# Editing a nanobody against the anti-sigma F factor antagonist

An aspartate in a loop, next to the chain's only cysteine, marks the site examined here on the anti-sigma F factor antagonist from Alicyclobacillaceae. The binder was a nanobody, edited step by step, with each variant compared against the best design so far, called the baseline. Every structure and binding effect was computed, and none was measured.

Target sequence: MKVQIETMNRGAMMVATLHGELDHHAAENVRGTLDREIEATKVDCLILDLRGVTFMDSSGLGVILGRYKKMQAISGELVVTSLSKPVERLFEMSGLHKIMKIYKDRETAIKALKEVTK

Starting nanobody: EVQLVESGGGLVQPGGSLRLSCAASGRTSSIFREAWFRQAPGQEREFVAGIRVNSGFTLYADSVRGRFTNSRDNSKNTLYLQMNSLRAEDTAVYYCAATLTYKYKNPGSAGYYDYWGQGTLVTVSS

Here is the predicted structure of the unmutated complex.
Amino acid sequence: MKVQIETMNRGAMMVATLHGELDHHAAENVRGTLDREIEATKVDCLILDLRGVTFMDSSGLGVILGRYKKMQAISGELVVTSLSKPVERLFEMSGLHKIMKIYKDRETAIKALKEVTK
Amino acid sequence: EVQLVESGGGLVQPGGSLRLSCAASGRTSSIFREAWFRQAPGQEREFVAGIRVNSGFTLYADSVRGRFTNSRDNSKNTLYLQMNSLRAEDTAVYYCAATLTYKYKNPGSAGYYDYWGQGTLVTVSS
């Protein structure tokens, strides 16, 4: 279970890449890491790149929804990218696809979010 | 200390356009965010648009999205608000606001900003 953080756009944008299983065992550590990095970097836009996420359960969905609400509280944005088919189905069943934007890959998300800041 | 001076207000017909300017002076290299607020008679100040200076990231109130464009010329330390398709309900005193510090709260709130200009009146009337 690994979280890799990259910042860009002079700290306005952060890409968090998750690797492994995002389940109830990993949930608290991922939540804590993301919360610390959001506050430390002072970002307006958070991209969650899930290409390396091999499994996700309801605890994992809760971590993502909680970070979405955290970004909404500061009028920021949270988007997700690179969903596997099983994870995409979980987003659809939970309704998360109706509240947050999903991009096929990080490059598409970065381009779309830079166009918003222009 | 930072000083903000708005200009460009005036009388304009519905459907018309107007461009507001906010010139900043003082500790301008330290400005983190700037914003436009407006206040109609008998109303509270309302967020219009804001910008994160170092990145250009801009937020808009829903009531102005698509009609107003917020931009900044960093070499002149001047914030602009291009207002198109103006409506009677856009009539207000428009204020420029700034802060030098990040705050972990909604930057659409007037309390986010420490420095304020004196305002410029925009009247939209036939």

Residues are numbered sequentially along each chain, not by an antibody scheme. CDR1, CDR2 and CDR3 are the nanobody's variable loops.

Step 1. Phe57→Val in CDR2 was paired with Tyr102→Phe in CDR3. The starting design could not be placed reliably on the target, so neither old residue had assignable contacts. The sequence containing both edits was predicted to bind more loosely. Its placement was also uncertain, leaving no structural explanation, and the edits were dropped.

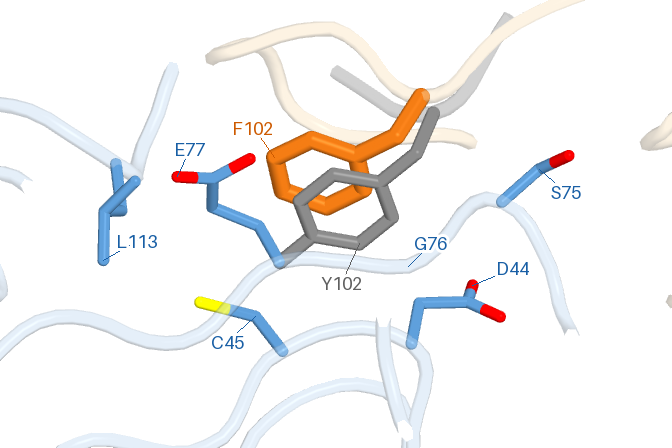
Tyr102→Phe near target Asp44, Cys45 and Ser75, with the old binder laid onto the new pose, the old side chain gray, the new one orange and target residues blue. These views use one predicted model apiece and draw its polar contacts as dashes; some don't hold up in repeat predictions, and the text doesn't count them.

Step 2. Arg33→Tyr in CDR1 came with Thr58→Val in CDR2, again without dependable contacts for the old residues. The prediction classed this mutant as affinity-reducing. It gave up a charge and a hydroxyl, but with its position still unresolved, neither loss could be blamed. The baseline stood.

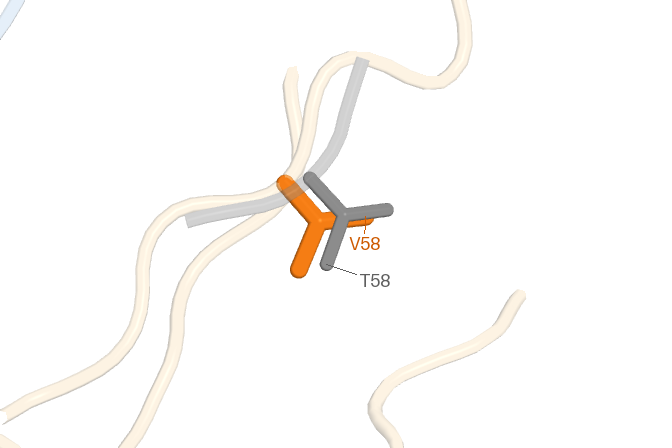
Thr58→Val, with no target residue near enough to be drawn.

Step 3. Phe57→Ala cut an aromatic side chain with no established partner down to a methyl group. As a variant of the baseline, it was a weaker predicted binder and was discarded. The ring may have been useful, but no trustworthy complex emerged to show how.

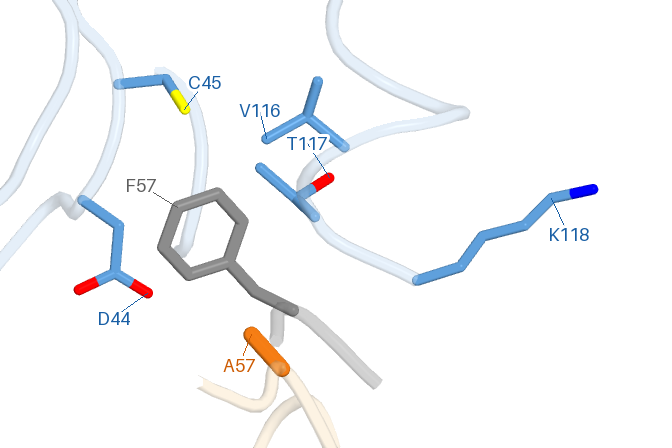
Phe57→Ala beside target Asp44, Cys45 and Thr117.

Step 4. Pro107→Lys replaced a CDR3 proline whose contacts were likewise undefined. Predicted binding went up, and the edit entered the baseline. The nanobody now had a credible position: Lys107 formed a salt bridge with target Asp44, hydrogen-bonded to the backbone of target Ile74, and lay against target Ser75, bonding to it through its own backbone. Lysine offers both a positive charge and the backbone NH that proline lacks, and either could have helped anchor the loop.

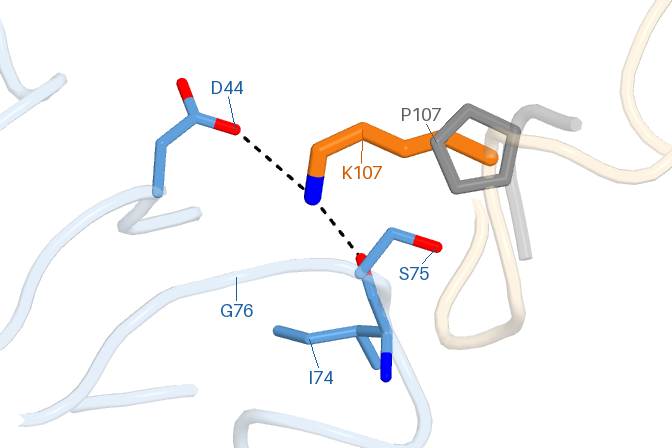
Pro107→Lys with target Asp44, Ile74, Ser75 and Gly76.

Step 5. Asn54→Asp altered a CDR2 side chain that hydrogen-bonded to the backbone of target Arg10. The sequence containing it was modelled as binding more loosely and was set aside. Asp54 only grazed Arg10. Aspartate lacks asparagine's hydrogen-bond donor, which may have mattered in this particular baseline.

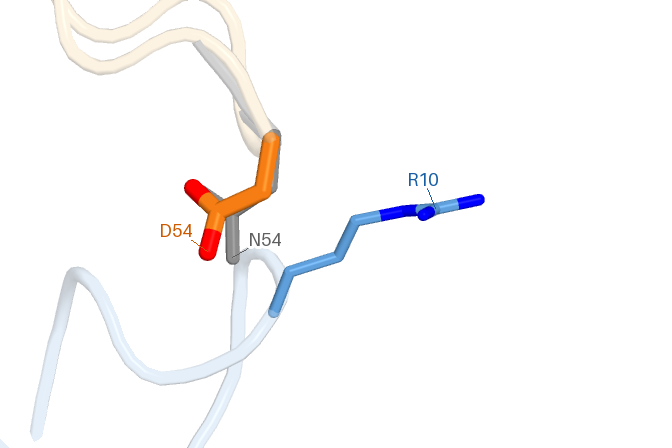
Asn54→Asp next to target Arg10.

Step 6. Gly108→Lys added a side chain where CDR3 had just brushed target Ser75. The mutant was classed as affinity-enhancing in the prediction and was carried forward. Lys108 rested against Ser75, while a backbone hydrogen bond between binder Asn106 and target Ala73 disappeared. No new salt bridge appeared, so added packing or a less flexible loop seemed the likelier benefit.

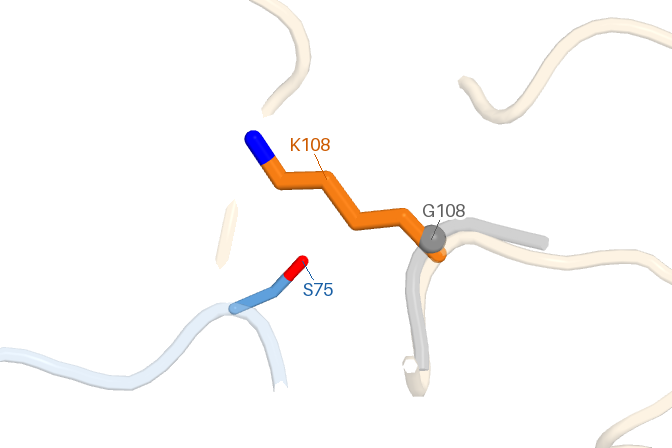
Gly108→Lys next to target Ser75.

Step 7. Tyr104→Gly removed a CDR3 ring that lay against target Ile38, Glu39, Lys70 and Ile74 and hydrogen-bonded to Lys70. This variant was predicted to be about as effective a binder as the baseline, which kept its tyrosine. Gly104 scarcely reached Ile74, but the bond from binder Asn106 to target Ala73 returned. Either that compensated, or the tyrosine contributed less than its contacts suggested.

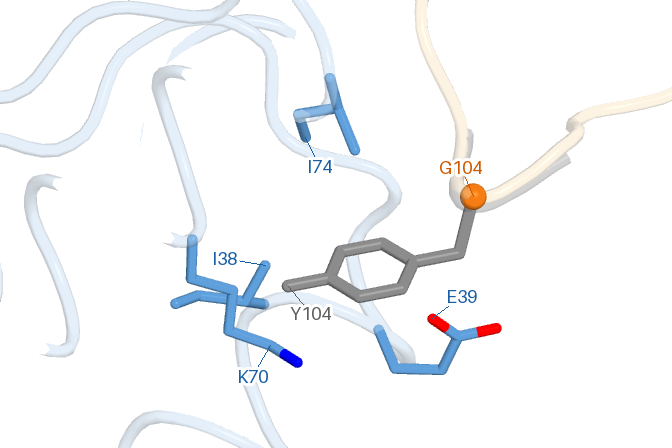
Tyr104→Gly with target Ile38, Glu39, Lys70 and Ile74.

Step 8. Ser55→Leu and Leu59→Phe enlarged two CDR2 residues, the first resting on target Asn9 and the second skimming target Ser75. Computed binding went down sharply, and neither edit was kept. Leu55 leaned on target Arg10, and Phe59 found no lasting partner. Binder Thr58 gained hydrogen bonds to the target's C-terminal end, but binder Arg52 and Asn54 lost theirs to the Arg10 backbone, and binder Phe57 traded target Asp44 for Asn9. The extra bulk probably shifted CDR2, though the two edits' effects could not be separated.

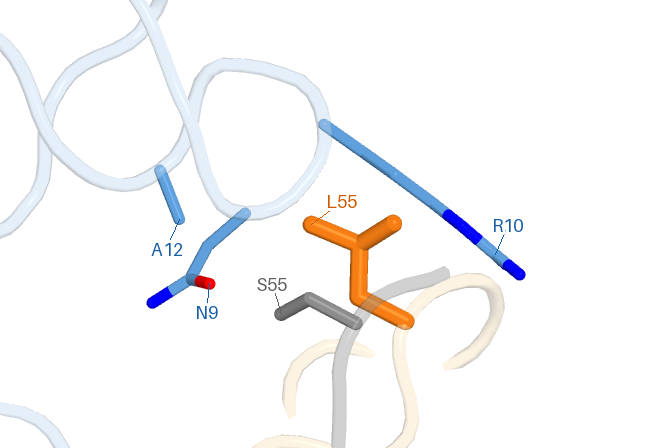
Ser55→Leu with target Asn9, Arg10 and Ala12.

Step 9. Ser55→Ile changed only the serine that lay against target Asn9. The resulting sequence was predicted to bind with essentially unchanged tightness, so serine stayed. Ile55 touched both Asn9 and Arg10 of the target, while binder Asn54 lost its bond to Arg10 and binder Phe57 exchanged target Asp44 for Met13. Gains and losses apparently cancelled.

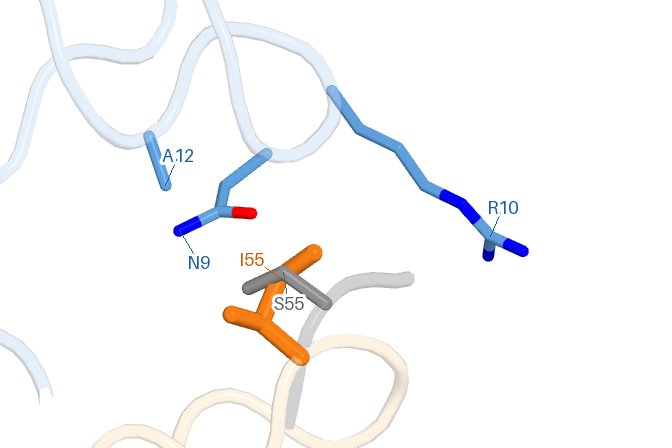
Ser55→Ile with target Asn9, Arg10 and Ala12.

Step 10. Phe57→His swapped the ring that covered target Ala12, Asp44, Cys45 and Thr117. Its computed classification was affinity-reducing, and phenylalanine remained. His57 kept those partners except Cys45. Elsewhere the binder regained the Asn106 backbone bond, but its Arg52 lost the bond to target Arg10 and its Tyr104 left target Glu39. A smaller, more polar ring probably suited this partly nonpolar patch less well, consistent with the earlier result for alanine.

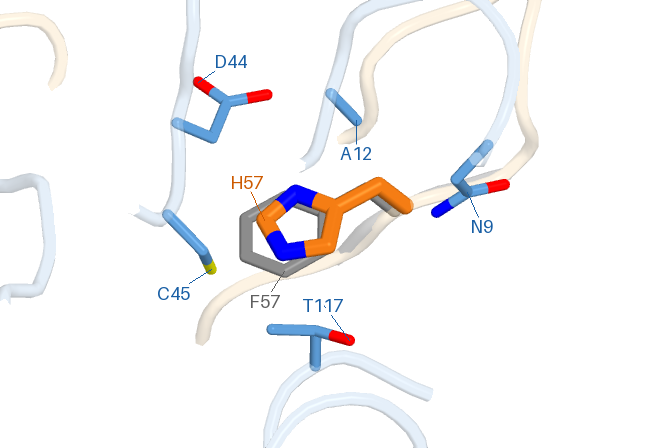
Phe57→His with target Ala12, Asp44, Cys45 and Thr117.

Step 11. Tyr102→Phe, now alone, removed the hydroxyl from a ring resting on target Lys42. The variant was a weaker predicted binder than the baseline and was dropped. Phe102 still met Lys42, and the Asn106 backbone bond reappeared. However, binder Arg52 lost its bond to target Arg10, and binder Tyr104 left target Glu39 and moved its hydrogen bond to the backbone of target Lys70. The hydroxyl had shown no bond to the target, so its role may have been indirect.

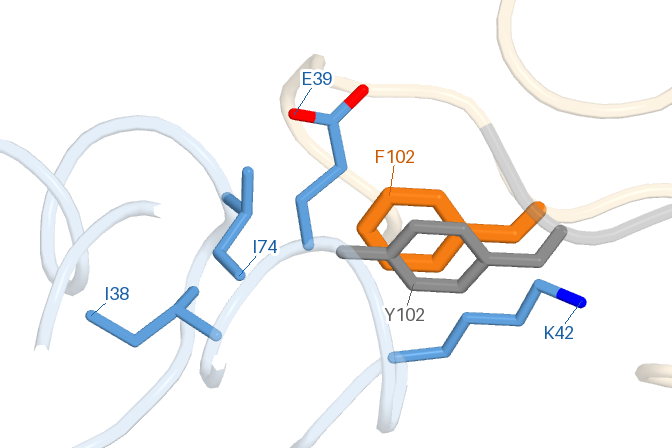
Tyr102→Phe with target Ile38, Glu39, Lys42 and Ile74.

Step 12. Tyr104→Leu put a smaller aliphatic group in place of the ring spanning target Ile38, Glu39, Lys70 and Ile74. Modelled binding went up, and this became the baseline. Leu104 touched only Glu39, but binder Tyr102 now pressed against target Val43 and hydrogen-bonded to its backbone. Leucine plausibly let that neighbour settle while keeping some packing, which glycine could not supply.

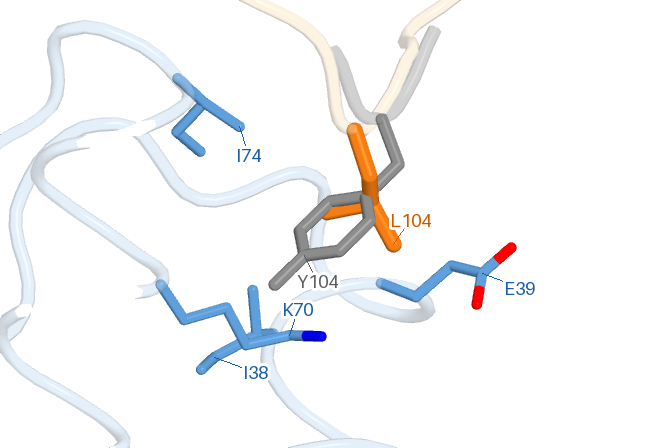
Tyr104→Leu with target Ile38, Glu39, Lys70 and Ile74.

Step 13. Phe32→Tyr changed a CDR1 ring lying on target Lys42, and Thr58→Ala shortened a residue at the fringe of target Val116 and Thr117. The sequence containing both was predicted to bind far more loosely and was rejected. Tyr32 hardly met Lys42, and Ala58 only grazed Thr117. Binder Phe57 gained contact with target Ala12, but binder Tyr102 lost its hold on target Val43, and binder Lys107 lost a bond to the backbone of target Ser75. The disturbance seemed to spread into CDR3, though it could not be pinned on either edit.

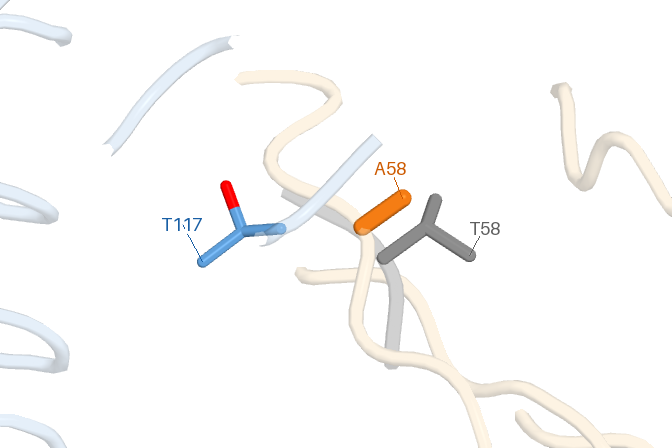
Thr58→Ala next to target Thr117.

Step 14. Arg52→His replaced a CDR2 arginine that formed a salt bridge with target Asp44, lay on target Ala12 and hydrogen-bonded to the backbones of target Arg10 and Lys42. The prediction classed it as strongly affinity-reducing, and arginine was retained. The mutant could no longer be placed reliably. Histidine, shorter and mostly uncharged, presumably could not tie these two target loops together.

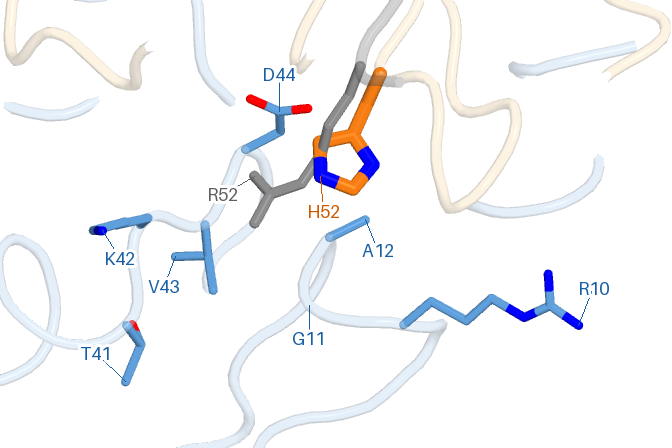
Arg52→His with target Arg10, Ala12, Lys42 and Asp44.

Step 15. Asn54→Asp was tried on the newer baseline, where the asparagine rested against target Arg10 and bonded to it through both side chain and backbone. The variant was expected to be a roughly equal binder and was not adopted. Asp54 kept the packing without the bonds, and binder Arg52 gained packing against target Lys42. These contacts may explain the contrast with step 5: an edit's effect can depend on the design around it.

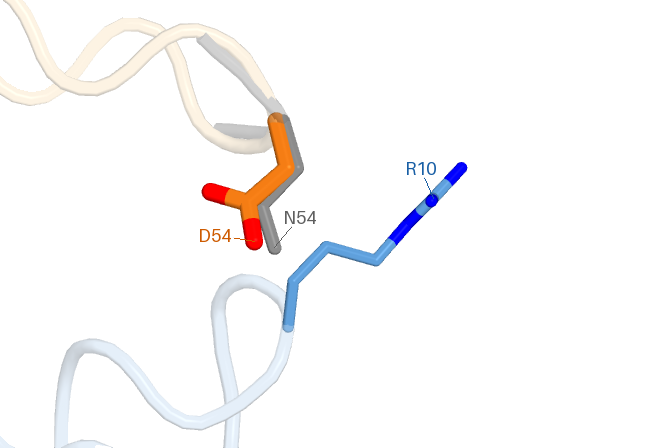
Asn54→Asp beside target Arg10.

Step 16. Tyr102→Asp replaced the ring that contacted target Lys42 and Val43 and bonded to the Val43 backbone. Predicted binding fell steeply, and the baseline held. Asp102 still touched Lys42 but formed no salt bridge and lost Val43. Binder Arg52 switched a hydrogen bond from target Arg10 to Gly11, and binder Lys107 lost its bond to the backbone of target Ser75. Opposite charge near a lysine was apparently no substitute for tyrosine's reach and surface.

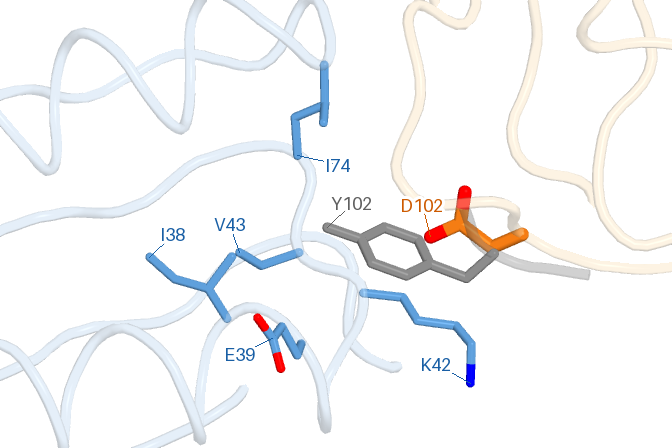
Tyr102→Asp with target Glu39, Lys42 and Val43.

Step 17. Ser55→Gly and Gly56→Glu changed adjacent CDR2 residues, the serine lying on target Asn9 and the glycine just reaching target Thr117. The sequence containing both was predicted to bind more tightly, and both were kept. Gly55 lightly touched target Asn9 and Arg10, and Glu56 hydrogen-bonded to Asn9 through its own backbone. Binder Asn54 and Lys107 lost their bonds to the backbones of target Arg10 and Ser75, respectively. Moving the glycine may have let the turn take a more suitable shape, but neither edit could be credited alone.

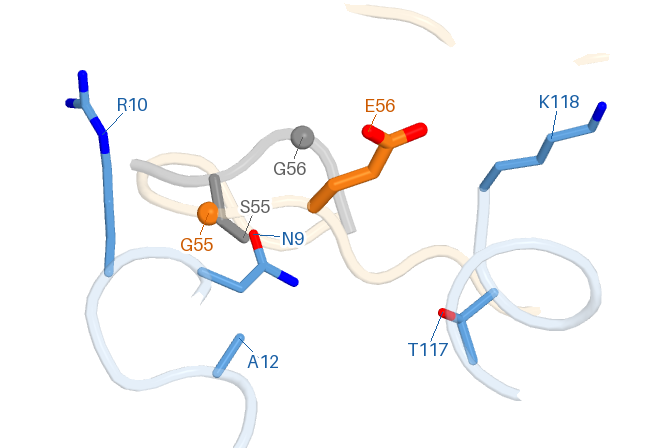
Ser55→Gly and Gly56→Glu with target Asn9, Arg10, Ala12, Thr117 and Lys118.

The best design overall came from step 17 and carried Ser55→Gly, Gly56→Glu, Tyr104→Leu, Pro107→Lys and Gly108→Lys. It was predicted to bind far better than the start, and its interface was modelled with confidence.

Final nanobody: EVQLVESGGGLVQPGGSLRLSCAASGRTSSIFREAWFRQAPGQEREFVAGIRVNGEFTLYADSVRGRFTNSRDNSKNTLYLQMNSLRAEDTAVYYCAATLTYKLKNKKSAGYYDYWGQGTLVTVSS

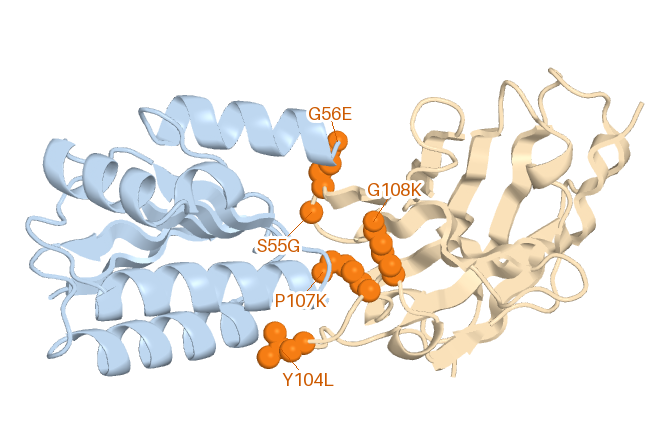
The whole final complex, with the target pale blue, the binder pale orange and the side chains that differ from the start as orange spheres.

The predictions favored positive charge around target Asp44, which formed salt bridges with binder Arg33, Arg52 and Lys107. The case was clearest for the last two, long side chains that also reached the target's backbone. Aromatic rings flanked them: phenylalanine was preferred at binder position 57, against target Cys45 and Thr117, and tyrosine at 102, against target Lys42 and Val43. Binder Phe32 on target Lys42 and binder Thr58 on target Thr117 and Lys118 also looked worth keeping, although neither was edited alone.

Around this core, the models favored a medium-sized aliphatic residue at binder position 104, lysine over glycine at 108, and the Gly55–Glu56 pair beside target Asn9. They disfavored shortening Arg52, shrinking Phe57, stripping Tyr102 of its hydroxyl or ring, and adding bulk at 55 and 59 together. Edits that broke the bond from binder Arg52 to the backbone of target Arg10, even from another loop, consistently came with weaker predicted binding.